Variants of an antibody Fv against a HicA family toxin

The starting design was an antibody Fv modelled against a HicA family toxin from a type II toxin-antitoxin system, where it lay across a helix and the neighboring strands. All structures and binding effects described here were computed, and none was measured experimentally.

Target: MPRGTFSGRDVVKVLVNVGGFEWRRTTGDHAQLYYQHPTNESDRRHVTVPLHDELKTGTLRSIADDAGANDFAAFCEWLDRNS

Starting design: VH: QVQLVQSGAEVKKPGSSVKVSCKASGYTFTKHDLSWVRQAPGQGLEYLGIISPFLDLINYNEKFKGRVTITADKSTSTAYMELSSLRSEDTAVYYCAREPGDSTGSDEDAFVWGQGTMVTVSS VL: DVVMTQSPLSLPVTLGQPASISCRSSQSLLDFDGSTYLYWFQQRPGQSPRRLIYEVSNRDSGVPDRFSGSGSGTDFTLKISRVEAEDVGVYYCMQRFKAPGTFGQGTKLEIK

Computed backbone of the complex, before any changes:
Amino acid sequence: MPRGTFSGRDVVKVLVNVGGFEWRRTTGDHAQLYYQHPTNESDRRHVTVPLHDELKTGTLRSIADDAGANDFAAFCEWLDRNS
Amino acid sequence: QVQLVQSGAEVKKPGSSVKVSCKASGYTFTKHDLSWVRQAPGQGLEYLGIISPFLDLINYNEKFKGRVTITADKSTSTAYMELSSLRSEDTAVYYCAREPGDSTGSDEDAFVWGQGTMVTVSS
Amino acid sequence: DVVMTQSPLSLPVTLGQPASISCRSSQSLLDFDGSTYLYWFQQRPGQSPRRLIYEVSNRDSGVPDRFSGSGSGTDFTLKISRVEAEDVGVYYCMQRFKAPGTFGQGTKLEIK
């Protein structure tokens, strides 16, 4: 069963290790991530993830949107499978 | 006071490997990224890679083409850098460095360097 | 990779006179957060490097105000308004736009 809550650390690790995102830096208590679609040069995504132990749902929805997910429930299932 | 204490000097033959340790103290190890930088005699500074101990993420300098491995042990607050297939050109002082965190106008935002580890590769 | 190019590589200066070091990156260091990830380091003879300037123009704690940084995008400058004997050493620019960073070649500052 997919969880409804995730840590910022777990979200970053899944986005980088499975989602093809590049870890650019950690600034403050946030990680800054970048994605370049391998064949669509205009498809570039920037995601900032707060490194809290438990991300609020609204924050997680914003992360999903910035990451290019169009189905939040599927995004959470994907996070759960890979964390 | 923040300290990074590195393992001692090494003399190696070409084709072998070296593993340098960097023991951190005086700060929360997972709060800062840690990098490895080298300097050949009379030459400039060159990154080997950077690790986030909190995230367990590592980025390497592509120049080293899979010859470098960087790890961290959170339980001992120690980072490691291993360089394999050593060549004479790898003779250098190897530094670990604590990358800055959030700025507060204090030493928590400072770059902190280890004392350096001389690695000599000679036939 | 981001390439950092410094000039000059050797900089002899008379005590009390100004010094200026140029640094150019192969791509813009301005990221989507509005920050420019350019840094200056000093390495005195026989010592580990020390950060002087972060994010183009901000002096680290304890750095004298005779040091100043400027620039934007791909072109940056470190200035020392009045060189002192303790300023002898090698100066590096460094980018943190991508991880890991990249240093310039270094500029050796000497008193002539």
């Amino acid at each position: 069963m997919p969880r409804g809550t995730f840590s910022g650390r777990d979200v970053v690790k899944v986005l980088v290790n499975v989602g093809g995102f590049e870890w650019r830096r950690t600034t403050g208590d946030h990680a800054q991530l970048y994605y370049q679609h391998p064949t669509n040069e205009s498809d570039r995504r920037h995601v900032t993830v707060p490194l809290h132990d438990e991300l609020k749902t609204g924050t997680l929805r914003s992360i999903a949107d910035d990451a290019g997910a169009n189905d939040f429930a599927a995004f959470c299932e994907w996070l759960d499978r890979n964390s | 006071q923040v300290q990074l204490v590195q393992s001692g000097a090494e003399v190696k033959k070409p084709g072998s490997s070296v593993k340098v340790s960097c023991k951190a103290s005086g700060y929360t190890f997972t709060k800062h990224d840690l990098s490895w930088v080298r300097q050949a005699p009379g030459q400039g500074l060159e990154y080997l890679g950077i690790i986030s101990p909190f995230l367990d993420l590592i980025n390497y300098n592509e120049k080293f083409k899979g010859r470098v491995t960087i790890t961290a042990d959170k339980s001992t607050s120690t980072a490691y850098m291993e360089l394999s297939s050593l060549r004479s050109e790898d003779t250098a002082v190897y530094y670990c460095a604590r990358e800055p965190g959030d700025s507060t106008g204090s030493d928590e935002d400072a770059f902190v360097w280890g004392q350096g580890t001389m690695v000599t590769v000679s036939s | 990779d981001v390439v950092m190019t410094q000039s000059p590589l050797s900089l002899p200066v008379t005590l009390g006179q100004p010094a200026s070091i140029s640094c150019r990156s192969s791509q813009s260091l301005l990221d989507f957060d509005g920050s420019t990830y350019l840094y200056w380091f000093q390495q005195r003879p026989g010592q580990s490097p020390r950060r002087l300037i972060y994010e183009v123009s901000n002096r680290d704690s304890g750095v004298p105000d005779r040091f100043s940084g400027s620039g934007s995008g791909t072109d940056f400058t470190l200035k020392i308004s009045r060189v002192e004997a303790e300023d002898v050493g090698v100066y590096y620019c460094m980018q943190r736009f991508k991880a890991p960073g990249t240093f310039g070649q270094g500029t050796k500052l000497e008193i002539k």

Binder residues carry the prefix H: (heavy chain) or L: (light chain), and unprefixed residues belong to the target. Numbering is sequential along each chain and follows no antibody scheme.

The heavy chain surrounded Trp23 with H:Asp33, H:Ile50, H:Ser52, H:Leu57 and H:Asn59, while CDR-H2 also covered the helix at Arg9, Val12, Lys13 and Val16. H:Asp102 of CDR-H3 reached the loop residue Gly28. The light chain met the strands at Arg24, Arg25, Gln32 and His46. Each variant was made from, and compared with, the best design so far, termed the template.

Variant 1. With L:D31M, predicted affinity fell sharply. L:Asp31 in CDR-L1 had formed salt bridges with Arg24 and Arg25, whereas methionine found no lasting partner. The pose shifted and hydrogen bonds to Gly28 and Gln32 disappeared, suggesting that the negative charge had helped position the Fv.

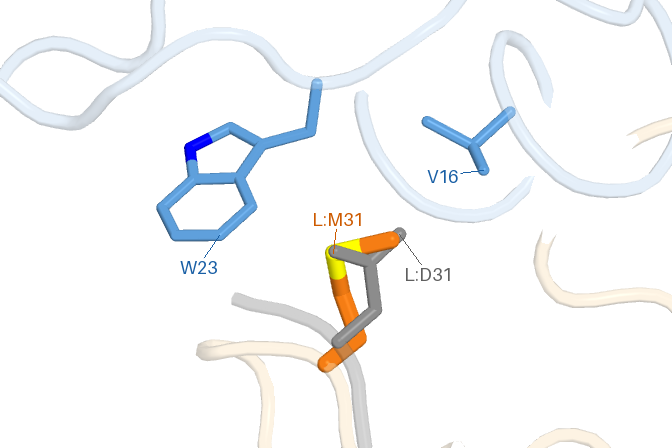
L:D31M, with the old binder superposed on the new pose, the old side chain in gray, the new in orange, and target residues Val16 and Trp23 in blue. In every panel, a dashed line is a polar contact in that particular model; the text goes by what most predictions agree on, which may be fewer bonds.

Variant 2. H:D33I was computed to be strongly unfavorable. The CDR-H1 aspartate had rested against Trp23, and with isoleucine the complex could not be modelled reliably. A branched, nonpolar side chain may have fitted poorly here, even beside an aromatic ring.

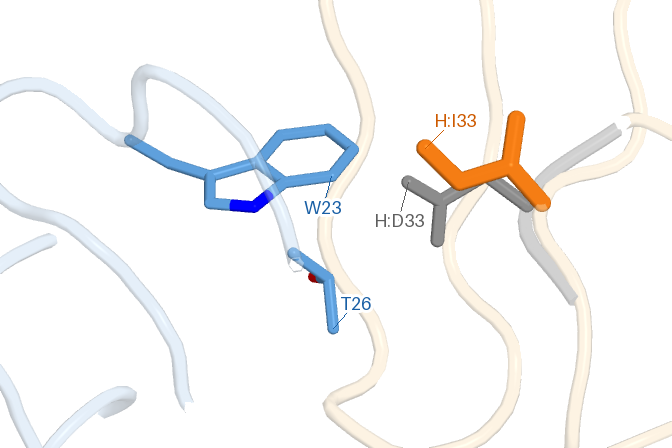
H:D33I near Trp23 and Thr26, with the variant superposed on the earlier pose.

Variant 3. H:S52V left predicted affinity essentially unchanged. Serine had touched Trp23, but valine lay against Trp78 in a different pose, so the result said little about how valine suited the original site. The template was kept.

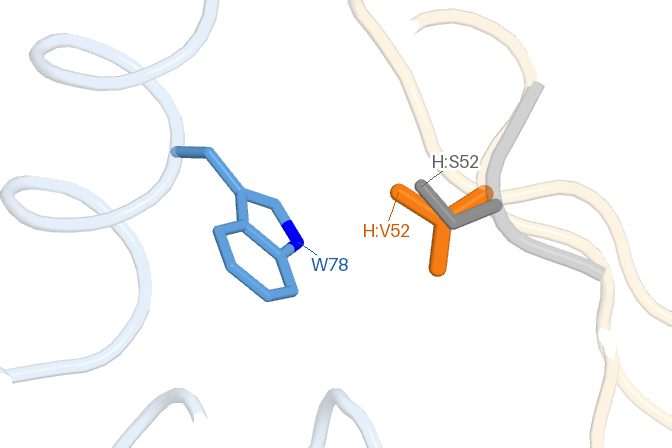
H:S52V and Trp78, with the old binder superposed on the new pose.

Variant 4. H:F54W was computed to be about neutral and was not retained. Like phenylalanine, tryptophan contacted Leu51 and hydrogen-bonded to Arg9 through its backbone, although packing against Arg9 and the H:Asp102 bond to Gly28 were lost. Either aromatic ring appeared acceptable.

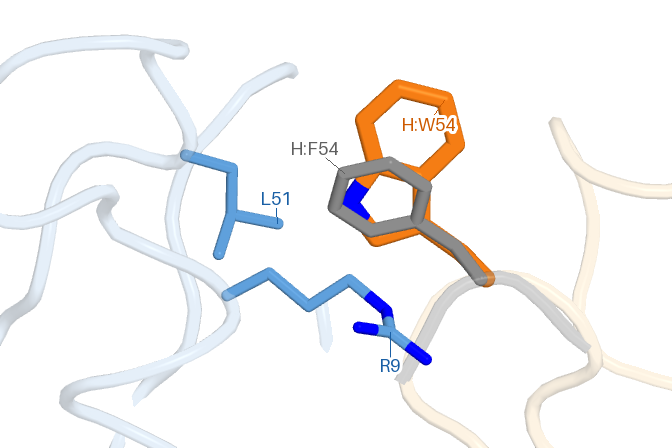
H:F54W beside Arg9 and Leu51.

Variant 5. Predicted affinity rose with H:G101R and L:A99Q, and this variant became the template. Glycine had made no persistent contact, while H:Arg101 lay against Gly28 and formed a backbone-to-backbone hydrogen bond with it. In CDR-L3, alanine had only grazed Trp23 and Arg24; the longer, polar glutamine bonded to both backbones and packed against Arg24. H:Leu55 also exchanged its bond to Lys13 for contact with Trp23. Both edits filled underused positions, but their contributions could not be separated.

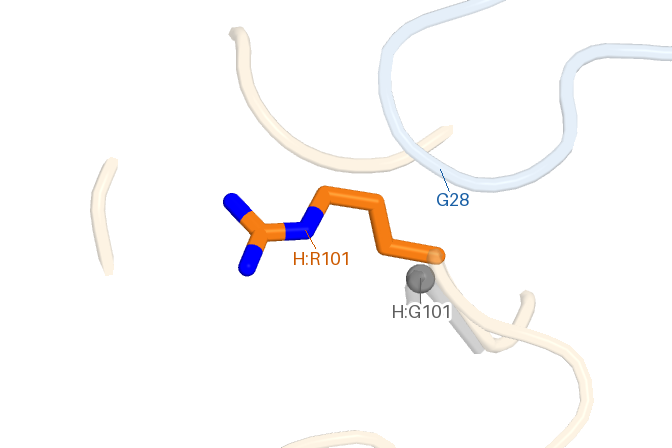
H:G101R beside Gly28.

Variant 6. Combining L:D33N with L:Y37W caused a large fall in predicted affinity. L:Asp33 had hydrogen-bonded to Gln32 and L:Tyr37 had lain against Arg25, but the variant gave no dependable binding mode. Lost negative charge, added ring bulk or both may have been responsible.

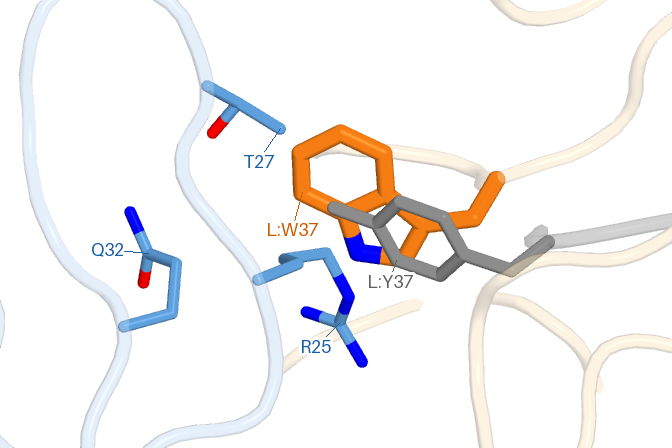
L:Y37W with Arg25, Thr27 and Gln32.

Variant 7. H:L57Y was computed to be highly unfavorable. Tyrosine preserved leucine's contacts with Val16 and Trp23 and added a hydrogen bond to Asn17, and H:Leu55 regained its bond to Lys13. However, the template's salt bridge from H:Asp56 to Lys13 was lost, as was the H:Asp102 bond to Gly28. The larger ring may have disturbed the surrounding fit.

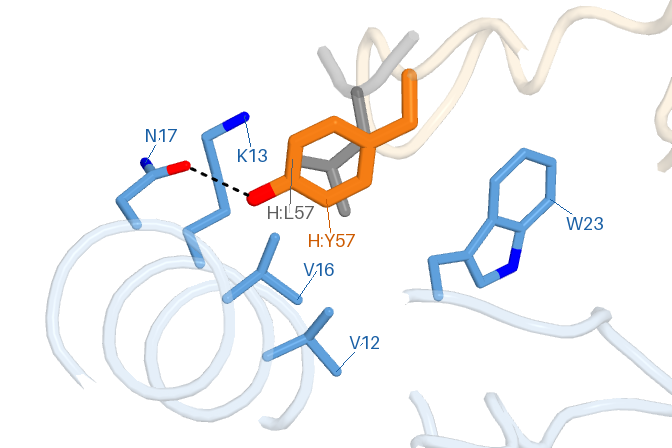
H:L57Y among Val12, Lys13, Val16, Asn17 and Trp23.

Variant 8. L:F32V raised predicted affinity and was carried forward. Valine packed against His46 as phenylalanine had, while hydrogen bonds from H:Asp102 to Gly28 and from L:Gln99 to Trp23 dropped out. A compact side chain seemed sufficient, but the contacts did not explain the gain.

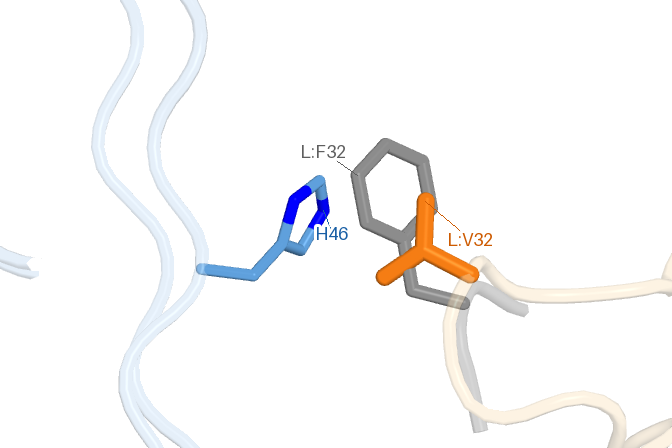
L:F32V beside His46.

Variant 9. Predicted affinity fell steeply with L:Y37R and L:F97Y. In the template, L:Tyr37 had packed against Arg25 and hydrogen-bonded to it and to Gln32; arginine instead placed a positive charge beside Arg25. L:Tyr97 kept the backbone bonds to Arg24 and Arg25. Elsewhere, bonds to Glu22 and Thr26 appeared, while links to Lys13 and Gln32 broke. Charge repulsion was a plausible cause, though neither edit was tested alone.

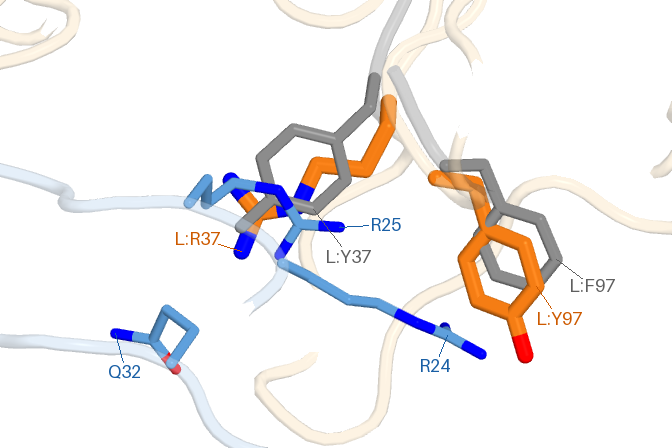
L:Y37R and L:F97Y with Arg24, Arg25 and Gln32.

Variant 10. L:R96G was computed to be favorable and entered the template. Arginine had bonded to Arg25 through its backbone, whereas glycine made only marginal contact. Nearby, L:Gln99 gave up its bond to the Arg24 backbone and settled against Trp23, Arg24 and Arg25. Removing a bulky cation near this basic patch, or making the backbone more flexible, may have let CDR-L3 sit better.

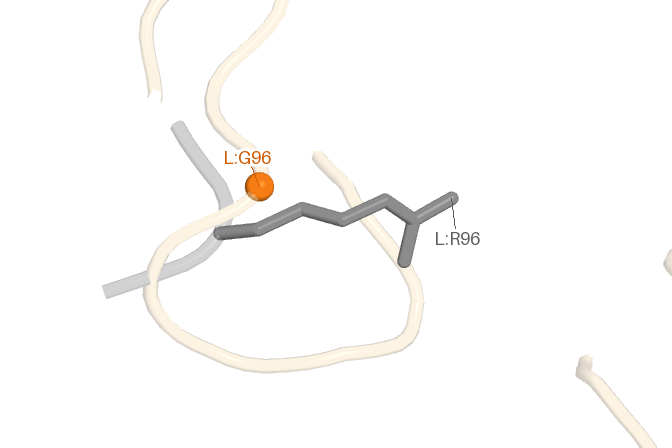
L:R96G, with no target residue near enough to be shown.

Variant 11. H:D56T lowered predicted affinity substantially. Aspartate had formed a salt bridge with Arg9, while neutral threonine scarcely reached Arg9 or Lys13. Light-chain contacts with Gln32 and Trp23 were also lost. The basic face of the helix appeared to need an acidic partner.

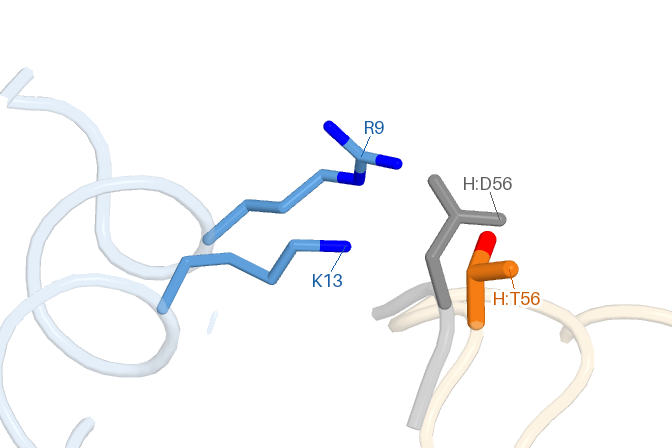
H:D56T beside Arg9 and Lys13.

Variant 12. Together, H:I50Y and H:D102S were computed to be strongly unfavorable. Tyrosine still contacted Trp23, and serine, like aspartate, only brushed Gly28. Despite new heavy-chain bonds to Glu22 and Thr26, the light chain lost its salt bridge to Arg25, its bond to Gln32 and its packing against Trp23. Crowding or reduced negative charge could have contributed.

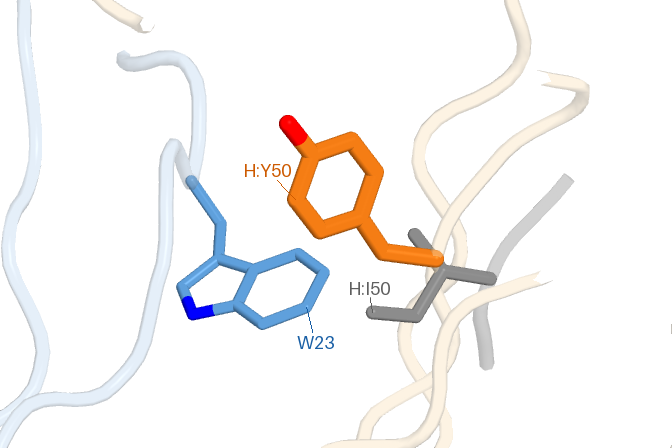
H:I50Y beside Trp23.

Variant 13. Predicted affinity held roughly level with H:S52N, and the template was kept. Asparagine maintained the Trp23 contact and added a hydrogen bond to Thr26. Other contacts appeared, including a salt bridge from H:Lys31 to Asp29, while H:Leu55 left Trp23. The added interactions brought no net computed benefit.

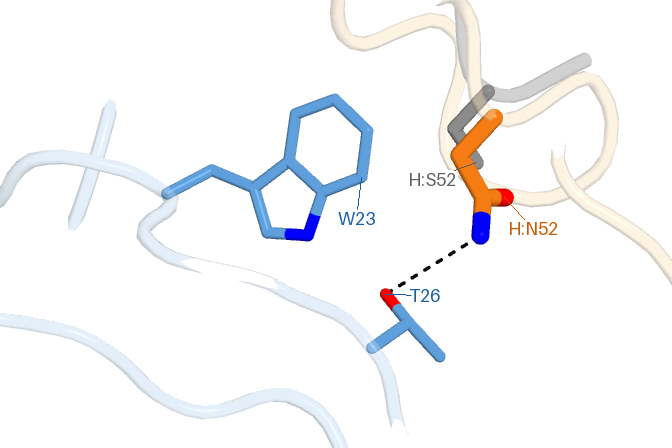
H:S52N with Trp23 and Thr26.

Variant 14. L:G96P produced a steep fall in predicted affinity. Neither residue made much contact with Arg25, but with proline, Arg25 lost both its salt bridge to L:Asp31 and its bond to the L:Phe97 backbone. The L:Asp33 bond to Gln32 also broke, although bonds to Glu22 and Thr26 formed. Proline's constrained backbone probably distorted CDR-L3.

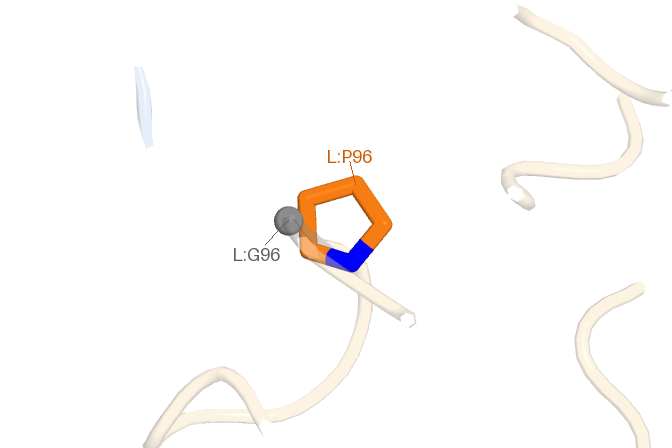
L:G96P, with no target residue within drawing range.

Variant 15. The pair H:L57P and H:I58V was computed to be very unfavorable. Proline retained Trp23 but no longer reached Val16, and valine lacked even isoleucine's faint contact with Trp23. H:Leu55 also lost its hold on Lys13 and Trp23. Proline may have reshaped CDR-H2, although its effect was not isolated.

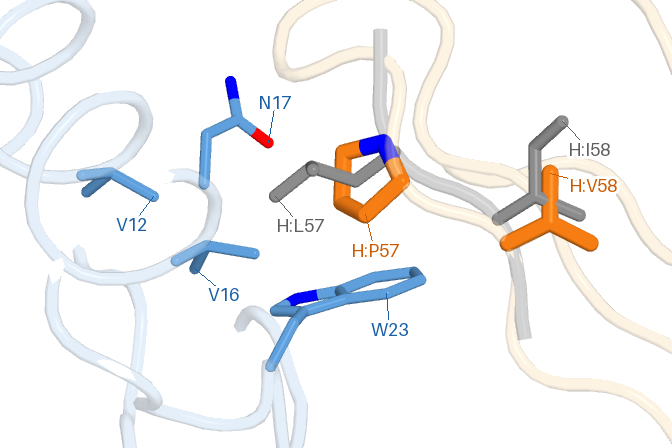
H:L57P and H:I58V with Val12, Val16, Asn17 and Trp23.

Variant 16. With L:D33S and L:Y37T, predicted affinity fell far below that of the template. Serine lost the bond to Gln32 and only grazed His46, while threonine hardly reached Arg25. That arginine gained a bond from L:Tyr39 but parted from L:Asp31 and the L:Phe97 backbone. The shorter side chains, taken together, seemed unable to support this patch.

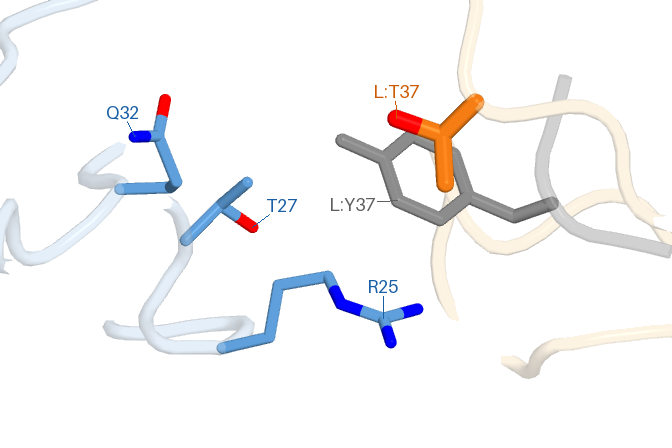
L:Y37T with Arg25, Thr27 and Gln32.

Variant 17. L:V32R was computed to be markedly unfavorable. Arginine kept valine's contact with His46 and bonded to the Arg44 backbone, but L:Asp33 lost Gln32, and L:Gln99 lost Trp23 and Arg25. A long cation may have been ill suited to this basic surface. Heavy-chain bonds to Glu22 and Thr26 appeared, as in several other unfavorable variants, perhaps reflecting a subtly altered seating of the Fv.

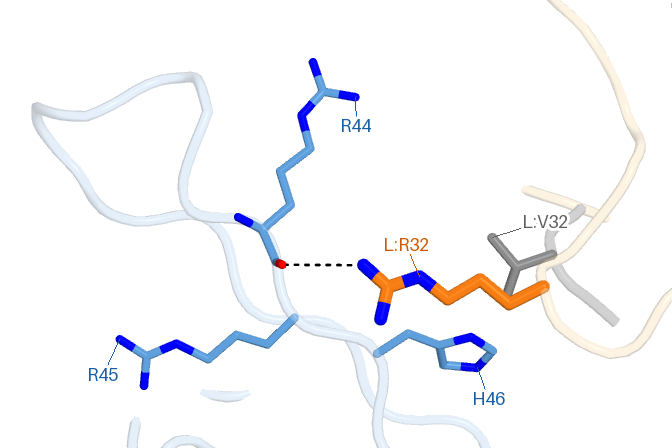
L:V32R with Arg44, Arg45 and His46.

The best design overall was variant 10, which carried H:G101R, L:F32V, L:R96G and L:A99Q. Its predicted affinity was far above that of the starting design, and its interface was modelled with confidence.

Final design: VH: QVQLVQSGAEVKKPGSSVKVSCKASGYTFTKHDLSWVRQAPGQGLEYLGIISPFLDLINYNEKFKGRVTITADKSTSTAYMELSSLRSEDTAVYYCAREPRDSTGSDEDAFVWGQGTMVTVSS VL: DVVMTQSPLSLPVTLGQPASISCRSSQSLLDVDGSTYLYWFQQRPGQSPRRLIYEVSNRDSGVPDRFSGSGSGTDFTLKISRVEAEDVGVYYCMQGFKQPGTFGQGTKLEIK

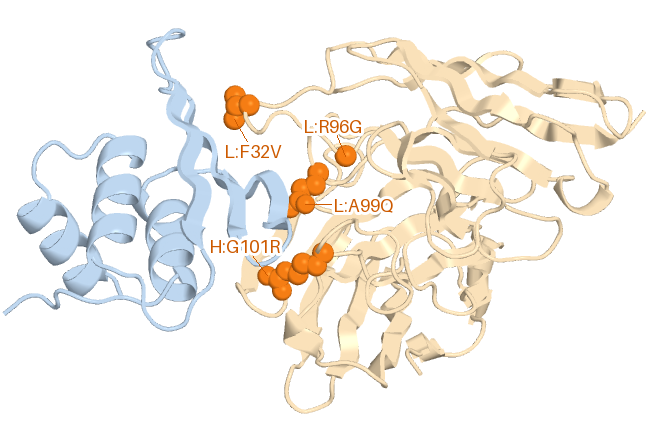
The final complex, with the target in pale blue, the binder in pale orange, and side chains that differ from the start as orange spheres.

Overall, the predictions favored acidic partners for the target's arginines, with L:Asp31 facing Arg25 and H:Asp56 facing Arg9. Around Trp23 they favored H:Asp33 and the medium-sized aliphatic residues H:Ile50, H:Leu55 and H:Leu57, while accepting serine or asparagine at H:52 and phenylalanine or tryptophan against Leu51 at H:54. Along the strands, the preferred set was compact L:Val32 on His46, L:Asp33 bonded to Gln32, and L:Tyr37 and the L:Phe97 backbone holding Arg25, with glycine at L:96. The long polar residues H:Arg101 and L:Gln99, favored as a pair, extended contact to the Gly28 loop and the Trp23 strand.

The predictions argued against removing the salt-bridging aspartates or placing arginine at L:32, tyrosine at H:57, isoleucine at H:33 or proline at L:96. Replacements of L:Asp33, L:Tyr37 and H:Ile50, and proline at H:57, were also disfavored, though tested only in pairs of edits. New hydrogen bonds generally did not rescue predicted affinity when the contacts around Arg25 and Gln32 were disrupted.